# A nanobody against an arsenate reductase family protein

An asparagine on a helix is the most distinctive residue of this site: in the starting design, both CDR1 and CDR3 of the nanobody form hydrogen bonds to it. The target is an arsenate reductase family protein from an unclassified Helicobacter. All structures and outcomes here are computed, and none has been tested in the laboratory.

Target sequence: MLLFGIKNCGSVQKARKFMDQRGIVYDFIDLKMNAPAKIDIQKWVELKGIEIVLNSKGATYKNLGLKNMDLDLSDKIDLCHKNPLLLKRPIIDNLKNNQILIGFNEEEYKTYFVRSEN

Starting nanobody: EVQLVESGGGVVQPGGSLRLSCAASGFTLSNYIMYWYRQAAGIERELIASIMIDGKALYVKSVKGRFTISRDNSENTMYLQMNSLRAEDTGLYYCAKHLRSLLVVLIDGKPVKLYWGQGTLVTVSS

Predicted complex (target, then binder):
Amino acid sequence: MLLFGIKNCGSVQKARKFMDQRGIVYDFIDLKMNAPAKIDIQKWVELKGIEIVLNSKGATYKNLGLKNMDLDLSDKIDLCHKNPLLLKRPIIDNLKNNQILIGFNEEEYKTYFVRSEN
Amino acid sequence: EVQLVESGGGVVQPGGSLRLSCAASGFTLSNYIMYWYRQAAGIERELIASIMIDGKALYVKSVKGRFTISRDNSENTMYLQMNSLRAEDTGLYYCAKHLRSLLVVLIDGKPVKLYWGQGTLVTVSS
């Protein structure tokens, strides 16, 4: 199970705290050091949609000046691959079952992790 | 010293073409995200095109298909090829440098400052 994020991100810290408190094992992937493969981003977009995967409200999107650019889906995926800080964080990828969590929502995490144990 | 010098502006008829140049000194242009902005009289500067560090070009809808951004790393120069010019393309054209060569540092959410050239005037009139 992979957790993609940034160490100093509040939502990432909440997700790690939730998982650590429950003994859930994961590998942390630091987006500052590691760009996700383009094929992984394509998978996340197919499962969740580009509006969930791409953080169009974040500082990186704003600072790149993307708001008014004419971007198709291929452009957005390529930008996320080359600029991983455009991705909404955290991303949980359970490599076994194509189940993806994007952003931290405590009720969603309880449903995913607590129900799976039961 | 960082400098950006735009050139190639002039007067052209509708449907005509111009090629703008942005000569950079004091930094390696290909290590930065570079932009073209334009400003019509009485209007805020608008971003019209960007070239990413890997060379990917992005455009606003109003110029896509008519304008082409490019760079020549051996000349440390960025270009804007403007075709099918229209009266609404009239304005001052500026190149701008993204302050940082890498986008990893923008976690605190603060706006990134741009470094600007002085501009070159493009007039499209019949």

Residues are numbered sequentially along each chain, without an antibody numbering scheme, which makes the asparagine target Asn63. Binder Tyr35 hydrogen bonds to its backbone, and the backbones of binder Lys110 and Val112 also bond to this residue.

In CDR2, binder Leu58 lies against target Met69, Leu71 and Leu79, while binder Tyr59 pairs its backbone with that of target Asp70. Salt bridges join binder Asp54 to target Lys82, and binder Lys56 to target Asp75 and Asp78. Every mutation is in the binder, and each mutant is built from and compared with the incumbent, the best design so far.

## CDR1, CDR2 and the target helices

Ile33Phe + Leu58Arg + Tyr59Arg is predicted to bind far more weakly, and the starting design remains the incumbent. The mutant has no reliable placement on the target, so only the old contacts offer clues. Arg58 would bring a charge into the hydrophobic patch of target Met69, Leu71 and Leu79. That is a plausible cause, although the three mutations cannot be separated.

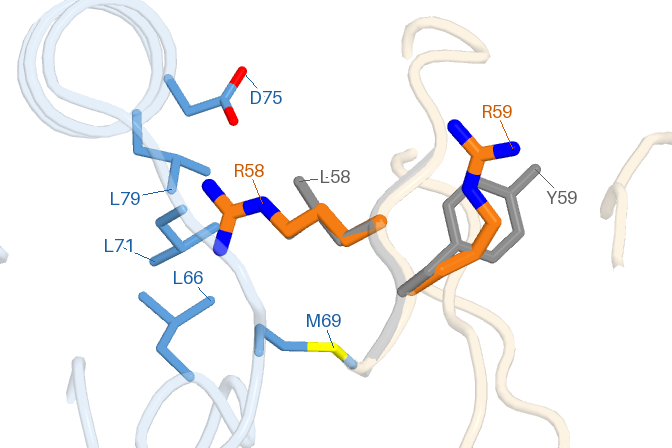
Leu58Arg and Tyr59Arg are overlaid on the earlier pose near target Leu66, Met69, Leu71, Asp75 and Leu79, with old side chains gray, new ones orange and target residues blue. Only one of the repeated predictions is pictured each time, with dashes for its possible hydrogen bonds; the text goes by what most predictions agree on, which may be fewer bonds.

With Ile33Tyr + His98Gln + Leu103Ser, predicted affinity falls. Binder Ile33 only grazes target Leu64, whereas Tyr33 rests against Leu64 and Asn83 and hydrogen bonds to the latter. Binder position 98 stays in marginal contact, and position 103 has no lasting contact either way. The contacts do not explain the loss, and the mutant is dropped despite its added hydrogen bond.

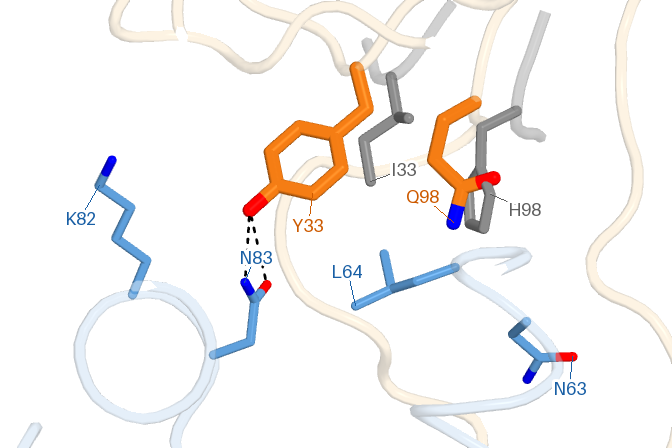
Ile33Tyr and His98Gln are shown with target Asn63, Leu64, Lys82 and Asn83.

Ser50Val + Asp54Lys + His98Tyr is expected to hurt badly, and no dependable complex emerges. In the incumbent, Ser50 and His98 only brush the target, while Asp54 forms a salt bridge with target Lys82. A lysine there would turn attraction into repulsion, which makes it the likeliest culprit, though the bulkier residues at 50 and 98 may contribute.

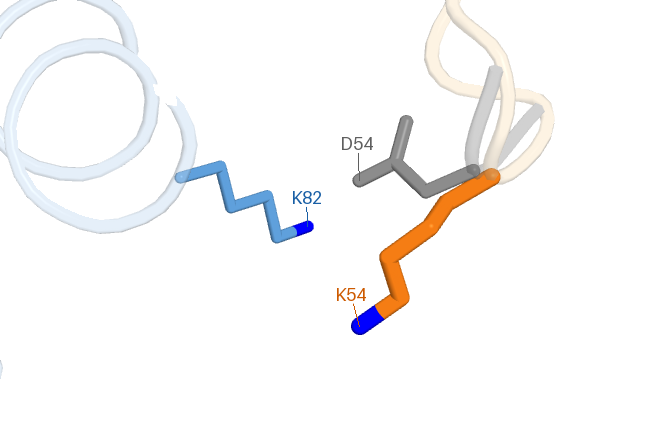
Asp54Lys is overlaid on the earlier pose beside target Lys82.

Tyr35Ile + Lys110Asn + Val112Lys is far inferior by the score and cannot be placed with confidence. Each replaced residue hydrogen bonds to target Asn63 in the incumbent. The bonds from binder positions 110 and 112 use the backbone and could in principle survive substitution. Isoleucine, however, has neither the reach nor the hydroxyl of binder Tyr35, which may account for part of the loss.

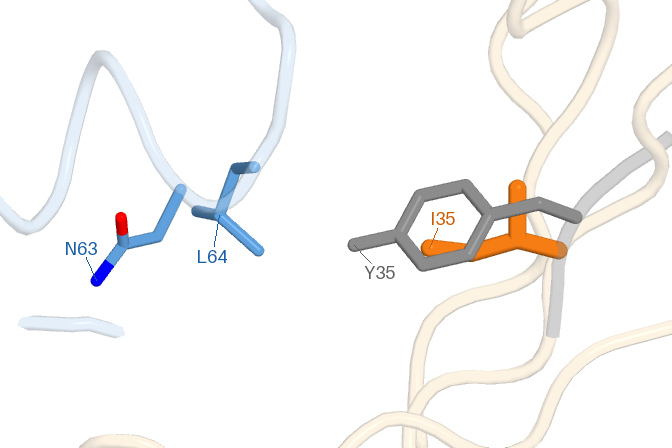
Tyr35Ile is shown with target Asn63 and Leu64.

For Ser50Met + Leu58Trp + Val104Ile, predicted affinity falls steeply, and the binding geometry becomes uncertain. Binder Ser50 and Leu58 both border target Met69, so enlarging them together may overfill the space over the hydrophobic patch. Binder Val104 has only a glancing contact with target Leu85, and its role is unresolved. The starting design is still the incumbent.

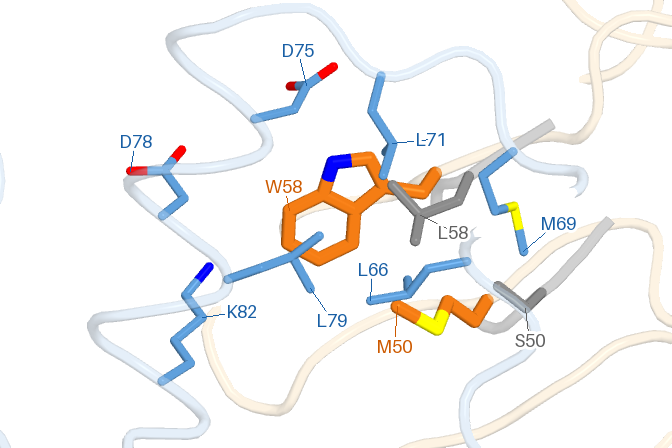
Leu58Trp and Ser50Met are shown with target Leu66, Met69, Leu71, Asp75, Asp78, Leu79 and Lys82.

## CDR3 around target Asn63 and Lys32

Tyr59Phe + Leu103Glu + Pro111Leu is predicted to bind more weakly. Binder Phe59 keeps the backbone pairing with target Asp70, which needs no hydroxyl. Binder Glu103 finds no stable partner, and Leu111 merely skims target Lys62 and Asn63. The nanobody shifts on the target, and its Val105 comes to rest on target Lys32. Losing the rigid proline may alter the shape of CDR3, but this mutant does not isolate that effect.

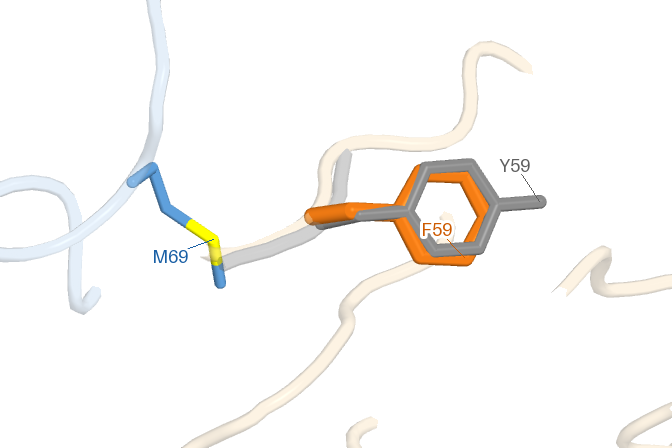
Tyr59Phe is shown beside target Met69.

Val112Ala is predicted to bind more tightly and becomes the incumbent. Like valine, alanine sits against target Asn63 and hydrogen bonds to it through the backbone. The gain belongs to this mutation alone, yet the unchanged contacts do not explain it. One possibility is that a smaller, unbranched side chain lets the loop settle more comfortably against the asparagine.

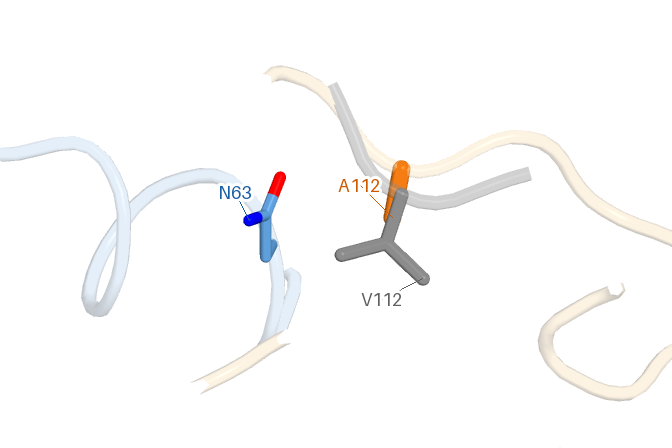
Val112Ala is shown beside target Asn63.

Gly109Met is expected to hurt and is not kept. The glycine lightly touches target Ala59. Methionine also reaches target Ile6, Asn63 and Arg89 without settling firmly on any of them, and binder Ile107 loses its packing against target Lys32. The loop may need the small size or backbone freedom of glycine to position its neighbors.

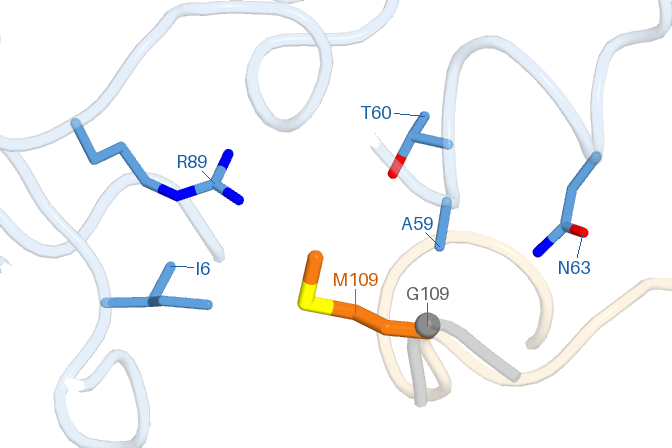
Gly109Met is shown among target Ile6, Ala59, Thr60, Asn63 and Arg89.

Ile107Leu leaves predicted affinity essentially unchanged, so the incumbent keeps isoleucine. Either isomer lies against target Lys32, whose long aliphatic stem can accommodate a hydrophobic partner. In this background, the position of the branch seems to matter little.

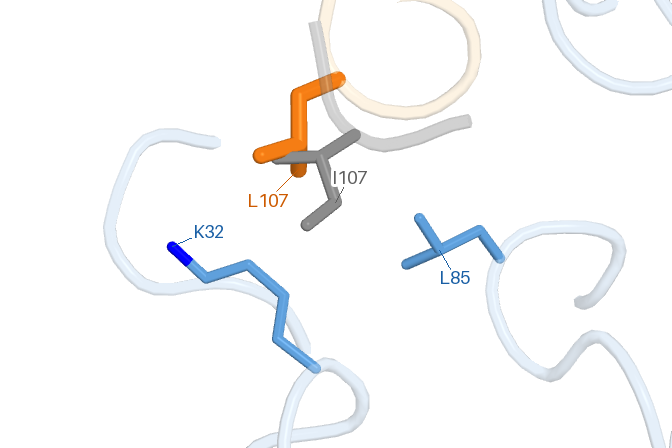
Ile107Leu is shown with target Lys32 and Leu85.

## The CDR2 face and the CDR3 tip

Leu58Ile + Tyr59Phe + Val105Lys is far inferior by the score, with no trustworthy bound structure. In the incumbent, Leu58 contacts target Met69 and Leu71, and Val105 rests on target Asn63 while bonding to it through the backbone. Beta branching at 58 or a long, charged side chain at 105 could disturb these fits. Phe59 preserves its backbone bond in an earlier mutant, but that mutant also loses ground, so it cannot be cleared.

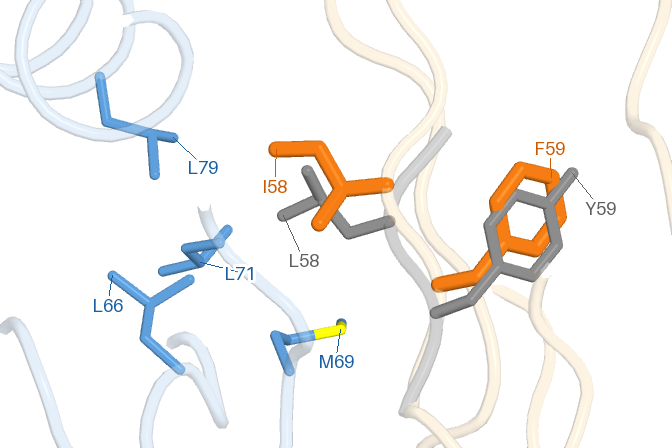
Leu58Ile and Tyr59Phe are shown with target Leu66, Met69, Leu71 and Leu79.

With Asp54Glu + Ile107Leu + Asp108Ser, predicted affinity rises, and all three mutations join Val112Ala in the incumbent. Binder Glu54 still lies against target Lys82, although the salt bridge is gone. Binder Leu107 now meets target Leu85 as well as Lys32, and Ser108 brushes target Ala59 and Asn63, where the aspartate has no consistent contact. Elsewhere, binder Tyr35 gains packing with target Leu64, and binder Met52 with target Leu79.

Broader hydrophobic contact may therefore outweigh the lost salt bridge. Because Ile107Leu alone is neutral, the gain probably involves position 54, position 108 or an interaction among the mutations.

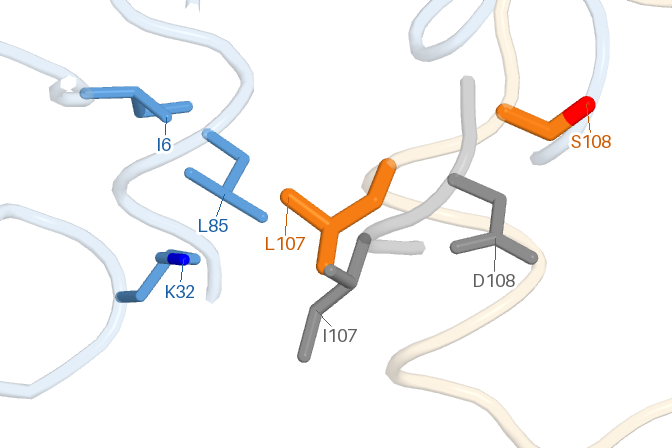
Ile107Leu and Asp108Ser are shown with target Ile6, Lys32 and Leu85.

Leu58Ile + Tyr59Trp + Leu107Trp is predicted to bind much more weakly and yields no credible pose. It alters the binder leucine that covers target Met69, Leu71 and Leu79, along with the one that spans target Lys32 and Leu85. Either tryptophan could be too bulky. Every mutant so far that replaces binder Leu58 fares very poorly, which suggests a close fit there, though each carries other mutations too.

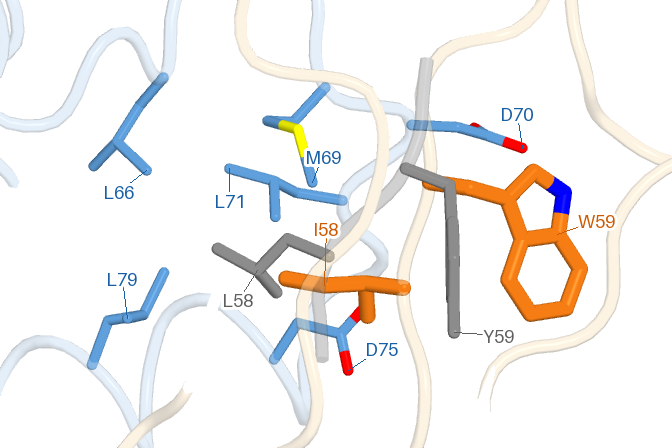
Leu58Ile and Tyr59Trp are shown with target Leu66, Met69, Asp70, Leu71, Asp75 and Leu79.

Lys110Arg is about level with the incumbent by the score, and lysine stays. Both residues hydrogen bond to target Asn63 through the backbone, which is probably why exchanging one long, positive side chain for another has so little effect.

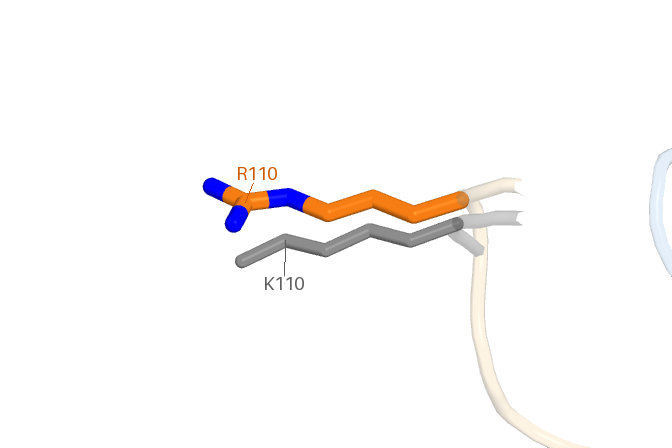
Lys110Arg is shown with no target residue near enough to be drawn.

Glu54Asp + Val105Ile + Ala112Val is expected to hurt and is set aside. Binder Asp54 regains the salt bridge with target Lys82 but also sits near the like charge of target Asp78, and binder Met52 loses its packing with target Leu79. Binder positions 105 and 112 keep their contacts with target Asn63. Charge repulsion, lost packing and the reversal of the favorable Val112Ala could each contribute. Restoring the salt bridge is not enough to offset the cost.

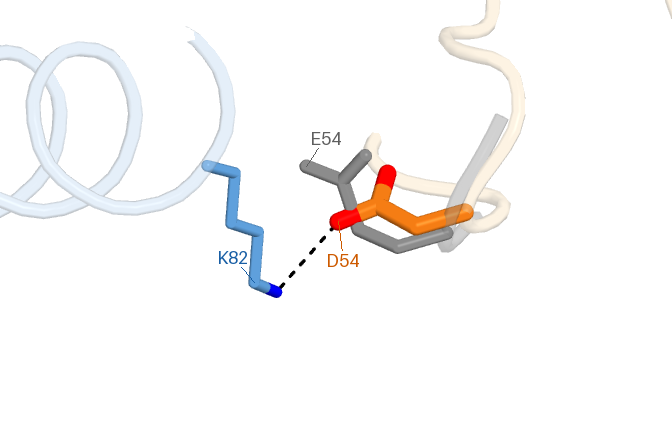
Glu54Asp is shown beside target Lys82.

## The CDR3 base and CDR1 near target Leu64

His98Leu lowers predicted affinity, so histidine is retained. Binder His98, a marginal contact in the starting design, hydrogen bonds to the backbone of target Asn63 in the incumbent. A leucine side chain cannot make that bond and only grazes the residue. Further along the loop, binder Leu106 trades its backbone hydrogen bond to target Thr60 for simple packing, and binder Leu107 loses its hold on target Leu85. The histidine thus appears to help seat the rest of CDR3.

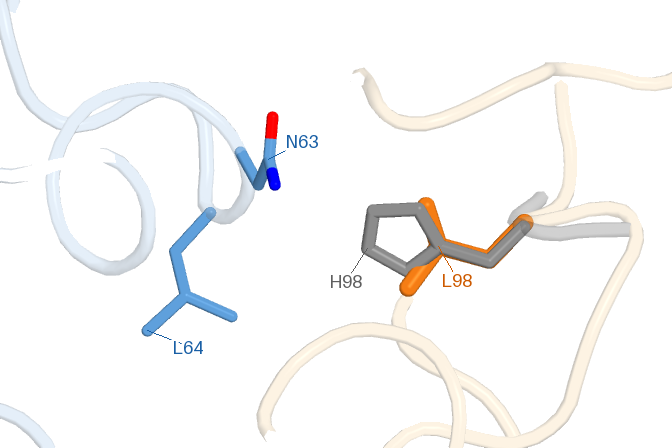
His98Leu is shown with target Asn63 and Leu64.

Ile33Asp is predicted to bind far more weakly, leaving the incumbent in place. Isoleucine has only slight contact with target Leu64, while aspartate forms a salt bridge with target Lys82. Binder Leu102 and Leu103 gain contacts with target Leu64 and Lys32, respectively. However, packing is lost between binder Tyr35 and target Leu64, binder Met52 and target Leu79, and binder Val105 and target Asn63. A charge beside this hydrophobic surface probably costs more in desolvation and rearrangement than the salt bridge repays.

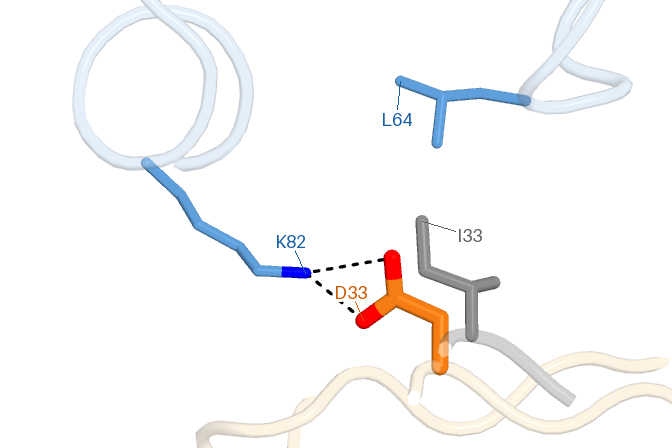
Ile33Asp is shown with target Leu64 and Lys82.

## The interface as a whole

The best design overall carries Asp54Glu + Ile107Leu + Asp108Ser + Val112Ala. It is far superior to the starting design by the score, and its interface is predicted with moderate confidence.

Final nanobody: EVQLVESGGGVVQPGGSLRLSCAASGFTLSNYIMYWYRQAAGIERELIASIMIEGKALYVKSVKGRFTISRDNSENTMYLQMNSLRAEDTGLYYCAKHLRSLLVVLLSGKPAKLYWGQGTLVTVSS

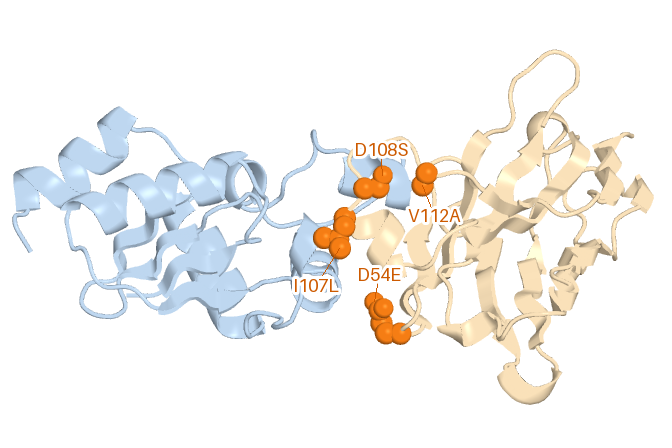
The final complex is shown with the target pale blue, the binder pale orange and the side chains that differ from the start as orange spheres.

The predictions favor a binder that surrounds target Asn63 with hydrogen bonds, from the side chain of binder His98 and the backbones of positions 110 and 112, with Val105 packed alongside. Alanine is preferred to valine at 112 and glycine to methionine at 109, while lysine and arginine serve equally at 110. Aliphatic side chains at binder positions 106 and 107 cover target Leu64, Leu85 and Lys32, and the backbone of 106 bonds to target Thr60.

On the neighboring hydrophobic surface, the favored arrangement puts binder Leu58 on target Met69, Leu71 and Leu79, supported by binder Leu47 and Met52, with binder Tyr35 on target Leu64. Around it, binder Lys56 and Lys64, neither of them varied here, pair with the target's aspartates, and the backbone of binder Tyr59 bonds to target Asp70. Binder position 54 appears to suit an acidic residue facing target Lys82, with glutamate in the best design.

The predictions argue against aspartate at binder position 33 and leucine at 98. On the weaker evidence of combined mutations, they also discourage replacing binder Leu58 or Tyr35, placing a positive charge at 54, or crowding the interface with tryptophans. A new salt bridge or hydrogen bond is no guarantee of higher predicted affinity, so each should be weighed against the packing it may disturb.